The target is the Activator of Hsp90 ATPase homolog 1-like protein from Atopostipes, or possibly one domain of it: MMERNYSKDTKNAYQTLSTTIQANKEEVFFHLATTEGISSWFPQLSITKEKDAAFVLFDMGEDTFEKMSLVDYKTDDYIAFEWAAGKVEFQLEEVSEGTQLILKETLPLSFSAIPEDFTGWDVQMKNIKQVLETGTVGKVDPSEIKKVKETIKKNLFED

Its site spans helices, strands and loops, mixing nonpolar and charged side chains. The starting design is a 65-residue minibinder: MRRSSLRVPASKYNMALAYAAEFPDEGDEEEVLAKIENKLRSKGFSGRDIRIILRHARELLRRMR

This is the structural model for those sequences.
């Protein structure tokens, strides 16, 4: 079951997504921090190292890539990278049933696609859990995705 | 207003996912993609960004069916 929280201040919108995965922290971190692991749930992303820095690459097609800095990481605990005009942070905590995976995302309010991007990460969180527990991502449920997007818009933009 | 808020490179896949789910009917794939394109143009996205988003949306529509 996924827990969802949304908030904003004068400059940014925030989401926090939390789920428990029946896998150890080392395996969860591998799926977040390596090209091989990421390819199972978000194939357009990869990780590369250039000199003393690491980057997440988004494959845009036509032999072009968007490069996002890996902001910080601590093996098996935490990884964060630039994303769009903000950032995405993953935190891992050991729990009795496996690993609690917490995603925190920050986007500036000037970003015109906040509901869509937050919704996409909600789907990706479900895919990460399913890949780690079953070996593959599941079928996408459009009605659930629409409900999540409507919830985000209601919590952040309709008051 | 400046155009800078319309730069969404890495978010293009997430946008494609959310928009493809918005039009999950059993209609012709090209009709759904045209609706998505019109919505993106109304929001001021560039032709290049729209092309990338639609490529992903086509793939996602096929996986949603």
């Amino acid at each position: 079951m996924m827990e969802r929280n949304y908030s904003k201040d004068t400059k940014n919108a925030y989401q926090t997504l939390s789920t428990t995965i029946q896998a150890n922290k080392e395996e969860v971190f591998f799926h977040l921090a390596t090209t091989e692991g990421i390819s199972s749930w978000f194939p357009q992303l990869s990780i590369t190292k250039e000199k003393d820095a690491a980057f997440v690459l988004f494959d845009m097609g036509e032999d072009t890539f968007e490069k996002m800095s890996l902001v910080d990481y601590k093996t098996d605990d935490y990884i964060a990278f630039e994303w769009a005009a903000g950032k995405v942070e993953f935190q891992l905590e050991e729990v009795s049933e496996g690993t609690q995976l917490i995603l925190k995302e920050t986007l500036p309010l000037s970003f015109s696609a906040i509901p869509e991007d937050f919704t996409g990460w909600d789907v990706q969180m479900k895919n990460i859990k399913q890949v780690l527990e079953t070996g593959t991502v599941g079928k996408v449920d459009p009605s659930e995705i629409k409900k999540v997007k409507e919830t985000i818009k209601k919590n952040l933009f309709e008051d | 207003m400046r155009r800078s808020s319309l730069r969404v490179p890495a978010s293009k896949y997430n946008m494609a996912l959310a928009y493809a789910a918005e039009f999950p009917d059993e209609g012709d794939e090209e009709e759904v993609l045209a609706k998505i394109e019109n919505k993106l143009r109304s929001k001021g996205f560039s032709g290049r960004d729209i092309r990338i988003i639609l490529r992903h949306a086509r793939e996602l529509l096929r996986r949603m069916r």

Every structure and verdict here comes from computation rather than measurement. Each candidate modifies the current lead, the best design so far, and its substitutions carry forward only if it takes the lead.

Q: Binder Pro9 rests against target Glu66, and binder Met64 against target Val140 and Pro142. Does P9W+M64V help or harm predicted binding?

A: It harms it. No reliable bound arrangement emerges, so the contacts cannot explain why, and neither substitution can be blamed alone.

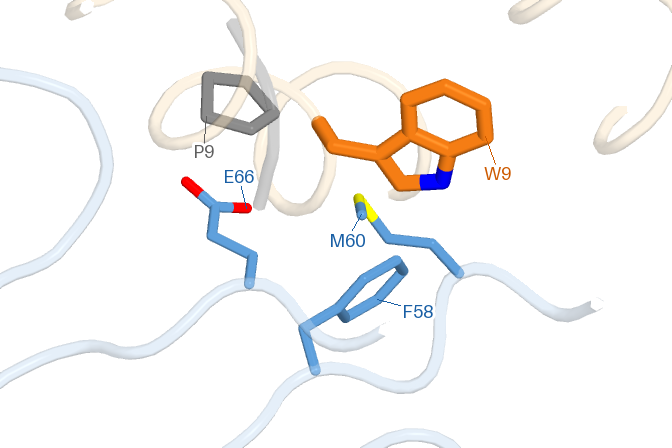
P9W near target Phe58, Met60 and Glu66, with the old side chain gray, the new one orange and target residues blue. The close-ups each come from a single predicted structure, whose polar contacts are dashed; the discussion ignores those that don't recur across predictions.

Q: Binder Asn14 hydrogen-bonds to target Asp117 and touches Gly120, while binder Asp49 makes no lasting contact. Is N14F+D49A likely to make the binder stickier?

A: Yes, it is predicted to be stickier and becomes the current lead. Phe14 fits against target Phe42, Trp83, Asp117, Gly120, Trp121 and Gln124, while Ala49 stays uninvolved. Target Glu66 trades contacts with binder Arg7 and Pro9 for a hydrogen bond to the binder's Ala10 backbone. Filling an aromatic pocket plausibly outweighs Asn14's lost hydrogen bonds, though this pair cannot isolate that effect.

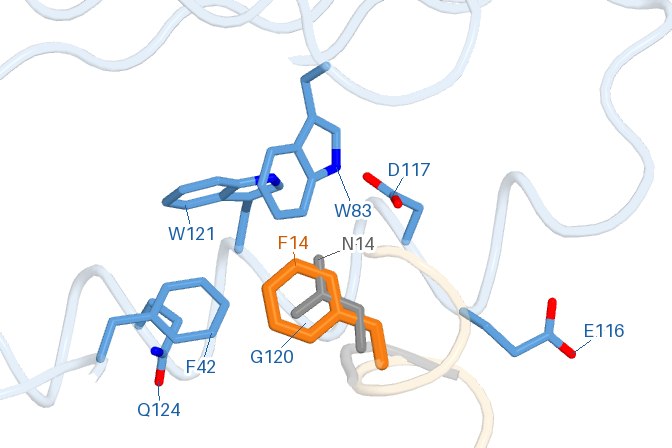
N14F among target Phe42, Trp83, Asp117 and Trp121.

Q: Binder Arg3 has no regular target partner. Is R3I positive, negative or null for predicted affinity?

A: Null, most likely. Ile3 meets target Lys67, and binder Arg2 forms backbone hydrogen bonds with target Asp63 and Phe65, without evident benefit.

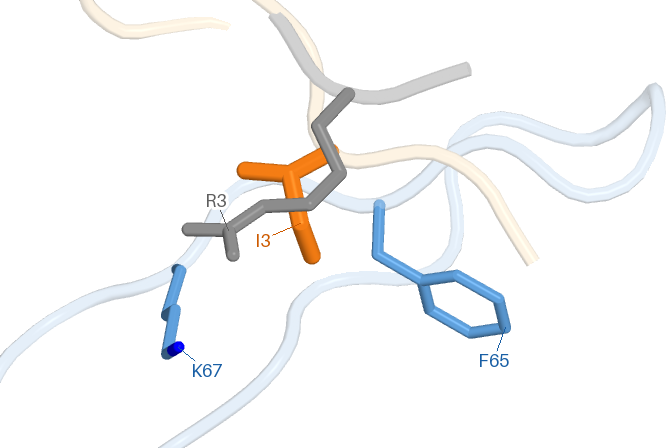
R3I beside target Phe65 and Lys67.

Q: Binder Pro9 now touches target Ala84 and Phe111, and binder Arg55 hydrogen-bonds to the target's Met60 backbone. Is P9E+R55K likely to harm binding?

A: No, it is predicted to be neutral. Glu9 lies against target Met60 and Glu66, its backbone bonding to the latter, while Lys55 only grazes the target. Gains and losses may cancel.

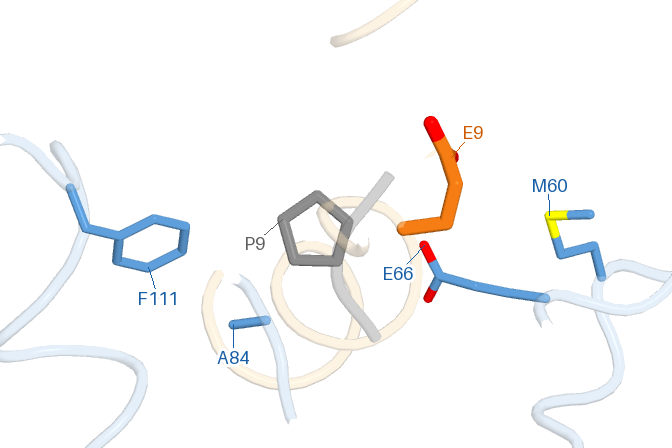
P9E with target Met60, Glu66, Ala84 and Phe111.

Q: Binder Ser5 lacks a stable contact, while binder Ser11 touches target Phe111 and hydrogen-bonds to Asp117. Should S5A+S11T be avoided?

A: No, it boosts predicted binding and takes the lead. Ala5 settles on target Phe111, its backbone hydrogen-bonding to Ser112, and Thr11 keeps serine's partners. Better nonpolar packing around Phe111 may help, through either substitution or both.

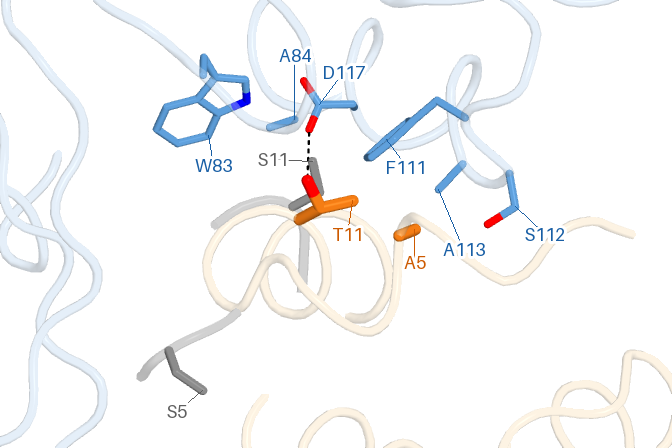
S5A+S11T near target Phe111, Ser112 and Asp117.

Q: Binder Phe14 occupies the pocket lined by target Phe42, Trp83 and Trp121. Does F14N help or harm predicted binding?

A: It harms it greatly. Asn14 regains a hydrogen bond to target Asp117 but leaves the aromatic walls untouched, and binder Thr11 loses its own bond to Asp117. This reversal isolates position 14 and suggests that nonpolar filling matters more there than hydrogen bonding.

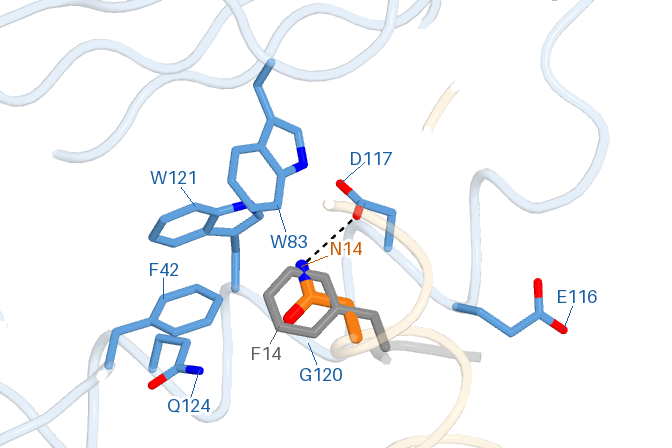
F14N among target Phe42, Trp83, Asp117 and Trp121.

Q: The binder's Arg2 backbone hydrogen-bonds to target Ser112, and binder Arg63 touches target Val140. Is R2K+R63H likely to make the binder stickier?

A: No, predicted binding is about unchanged. Neither new residue holds on to the target, so those peripheral contacts seem dispensable.

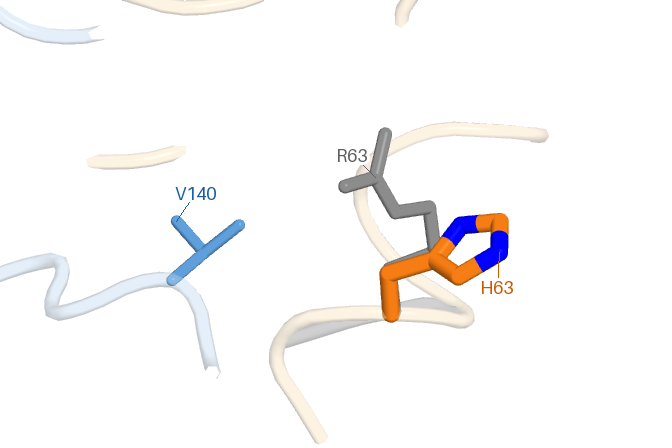
R63H near target Val140.

Q: Binder Leu17 nestles against target Val123 and Ile145. How does L17I rate for predicted affinity?

A: Negative, most likely. Ile17 keeps target Ile145 but loses Val123. Isoleucine branches closer to the backbone, a shape that probably bridges this nonpolar patch less well.

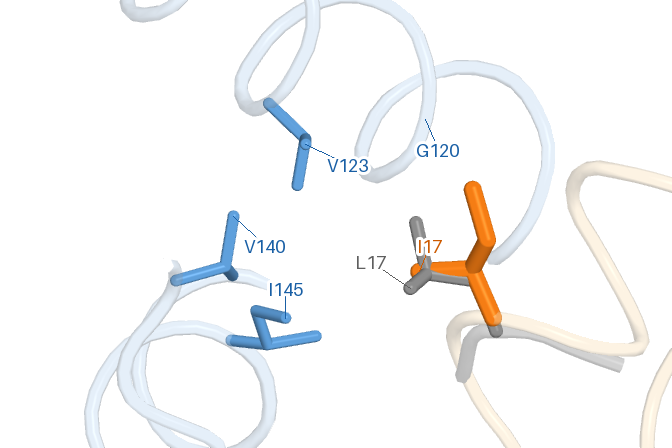
L17I with target Val123 and Ile145.

Q: Binder Pro24, in the second helix, touches target Pro142. Is P24V likely to harm binding?

A: No, it is predicted to be beneficial and is kept. Val24 touches the same proline, so the contacts offer no explanation. Valine may simply allow a more suitable backbone shape.

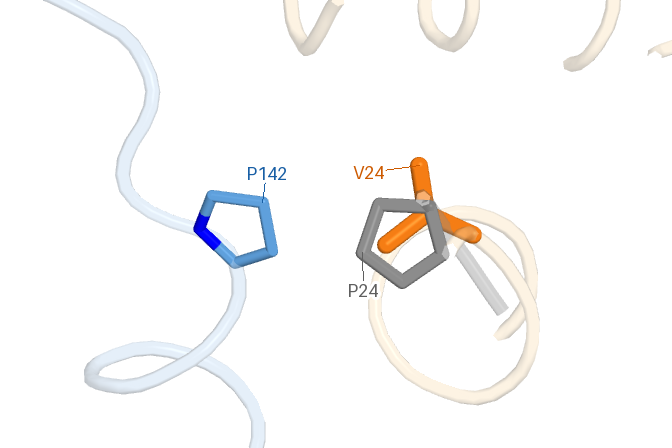
P24V beside target Pro142.

Q: Binder Leu6, in the first helix, makes no persistent target contact. Should L6E be avoided?

A: No, modelled binding improves, making this the current lead. Glu6 also has no target partner, but binder Ser4 now touches target Phe111 and hydrogen-bonds to the backbones of Ser110 and Ser112. A water-friendly side chain may help this helix settle against the target loop.

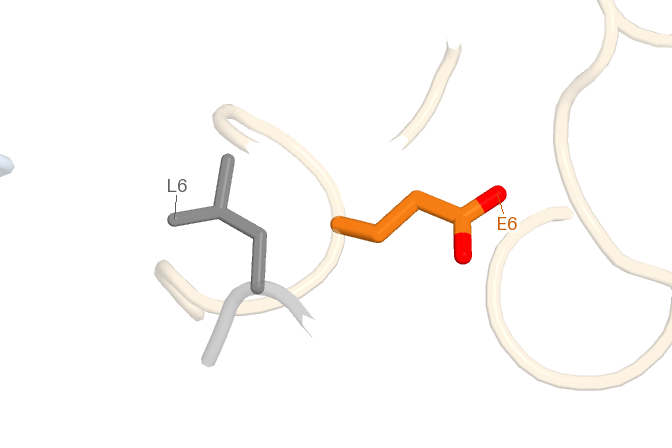
L6E, with the old binder overlaid on the new pose and no target residue close enough to draw.

Q: Binder Ala5 contacts target Phe111 and Ser112, and binder Glu22 forms a salt bridge with target Lys149. Does A5I+E22N help or harm predicted binding?

A: It harms it. Ile5 touches target Phe111 and Ala113 but loses the Ser112 hydrogen bond, and Asn22 gives up the salt bridge. Binder Ser4 and Tyr19 also lose hydrogen bonds. Added bulk, lost charge or both could be responsible.

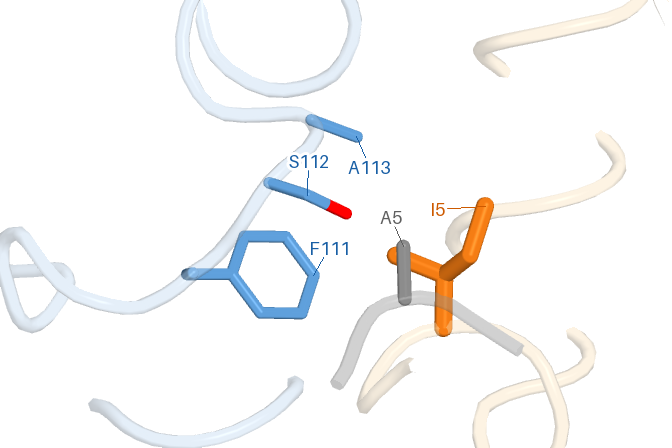
A5I beside target Phe111, Ser112 and Ala113.

Q: Binder Ala18 sits against target Glu116. Is A18V likely to make the binder stickier?

A: No, little change is predicted. Val18 also reaches target Thr119 and Lys149, but binder Lys39 now lies near Lys149, and repulsion may offset the extra packing.

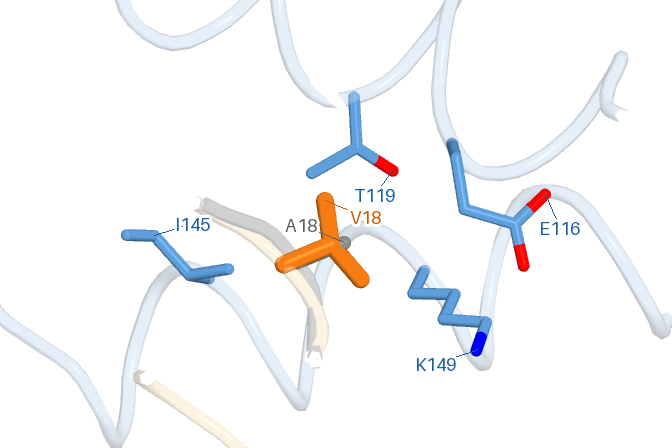
A18V with target Glu116, Thr119 and Lys149.

Q: Binder Ala10 touches target Phe58 and Trp83, and binder Ala21 touches target Pro142 and Ile145. How does A10N+A21M rate for predicted affinity?

A: Strongly negative, most likely. Both positions keep their partners and Met21 adds target Val140, but binder Ser4 loses contacts along the target loop. Burying a polar amide or crowding either snug spot could be costly, though the effects cannot be separated.

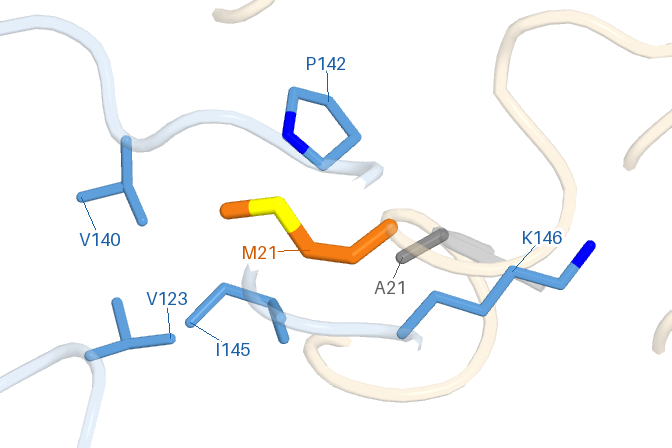
A21M near target Val140, Pro142 and Ile145.

Q: Binder Tyr13 lies across target Phe42, Gln44 and Phe58. Is Y13L likely to harm binding?

A: No, the prediction is neutral. Leu13 covers the same residues, suggesting that this patch does not require a ring.

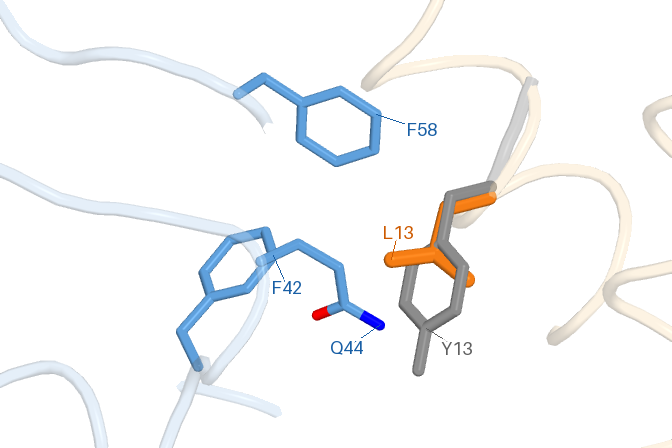
Y13L against target Phe42, Gln44 and Phe58.

Q: Binder Val8, in a loop, touches target Ala84 and Phe111, and binder Tyr13 still covers target Phe42, Gln44 and Phe58. Should V8K+Y13F be avoided?

A: Not necessarily, since computed binding stays about level. Both positions retain their partners. Lysine's hydrocarbon stem probably stands in for valine, and tyrosine's hydroxyl appears unnecessary.

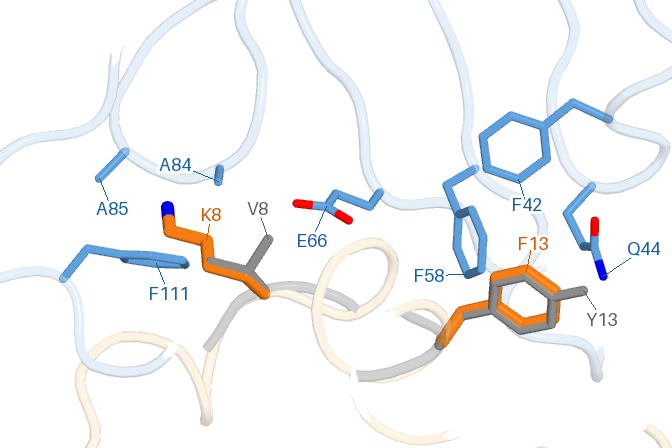
V8K+Y13F with target Phe42, Phe58, Ala84 and Phe111.

Q: With binder Val8 on target Ala84 and Phe111, and binder Phe14 in the aromatic pocket, does V8K+F14H help or harm predicted binding?

A: It harms it. His14 hydrogen-bonds to target Asp117 and Gln124 but loses Phe42. Binder Lys8 swaps target Phe111 for Glu66, and binder Ser4 sheds loop contacts. Since V8K is tolerated alongside Y13F, histidine's polarity is the likelier cause, though unproven.

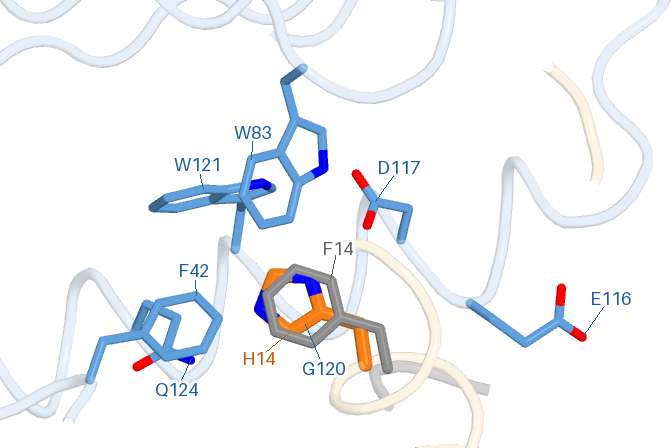
F14H among target Phe42, Trp83, Asp117 and Gln124.

Q: Binder Phe14 contacts target Phe42, Trp83, Asp117, Gly120, Trp121 and Gln124. Is F14L likely to make the binder stickier?

A: No, predicted binding is much the same. Leu14 keeps only target Trp83, Asp117 and Gly120. Set beside asparagine and histidine, this suggests that being hydrophobic matters more here than being aromatic.

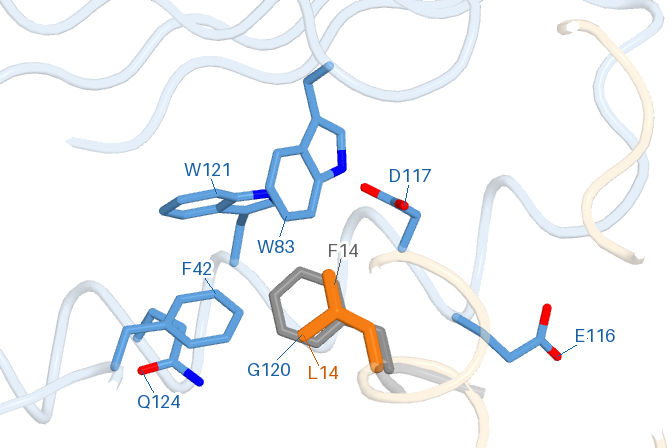
F14L among target Phe42, Trp83, Asp117 and Gly120.

Q: Binder Pro9 now rests on target Phe58, Met60 and Glu66. Is P9F positive, negative or null for predicted affinity?

A: Negative, most likely. Phe9 keeps those partners, yet binder Ser4 loses contacts with target Ser110, Phe111 and Ser112. A bulky ring may displace the first helix, which would also fit the setback with P9W+M64V and the tolerance of flexible glutamate in P9E+R55K.

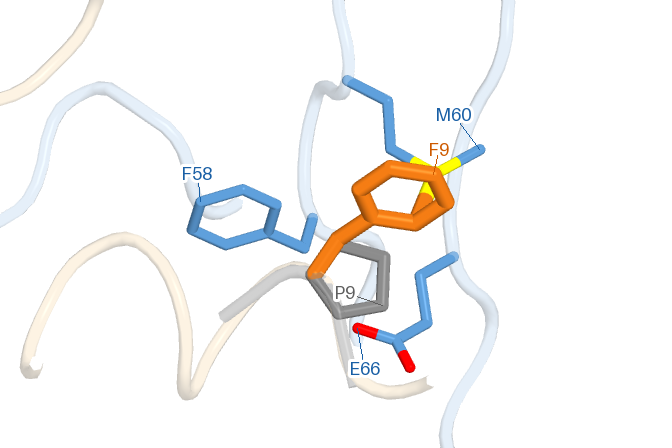
P9F against target Phe58, Met60 and Glu66.

The best design carries S5A+L6E+S11T+N14F+P24V+D49A, has a confidently modelled interface and is predicted to bind far better than the start: MRRSAERVPATKYFMALAYAAEFVDEGDEEEVLAKIENKLRSKGFSGRAIRIILRHARELLRRMR

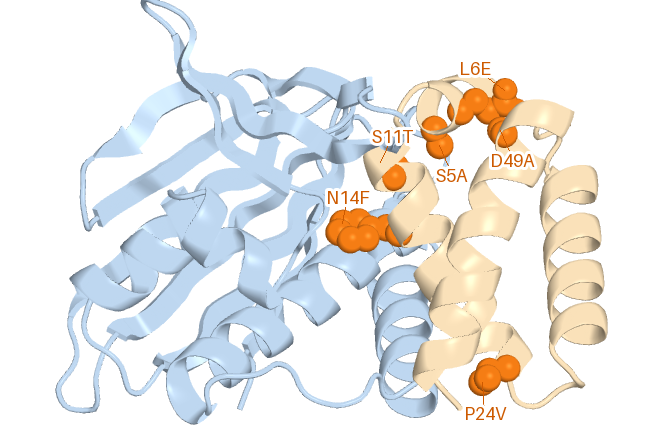
The final complex, with the target pale blue, the binder pale orange and side chains that differ from the start as orange spheres.

The predictions favor an interface carried by the binder's second helix, with phenylalanine or leucine at position 14 in the target's aromatic pocket. Binder position 13 accepts tyrosine, phenylalanine or leucine, whereas 17 prefers leucine to isoleucine and 24 prefers valine to proline. Around this core, the best model pairs binder Thr11, Tyr19 and Glu22 with target Asp117, Glu116 and Lys149, respectively.

They also favor holding binder Ser4 and Ala5 against the target loop around Phe111, apparently helped by glutamate at binder position 6. On the binder, they argue against polar residues at 14 and large rings at 9. More tentatively, because the evidence comes from paired substitutions, they discourage enlarging the alanines at 5, 10 and 21 or removing the charge at 22.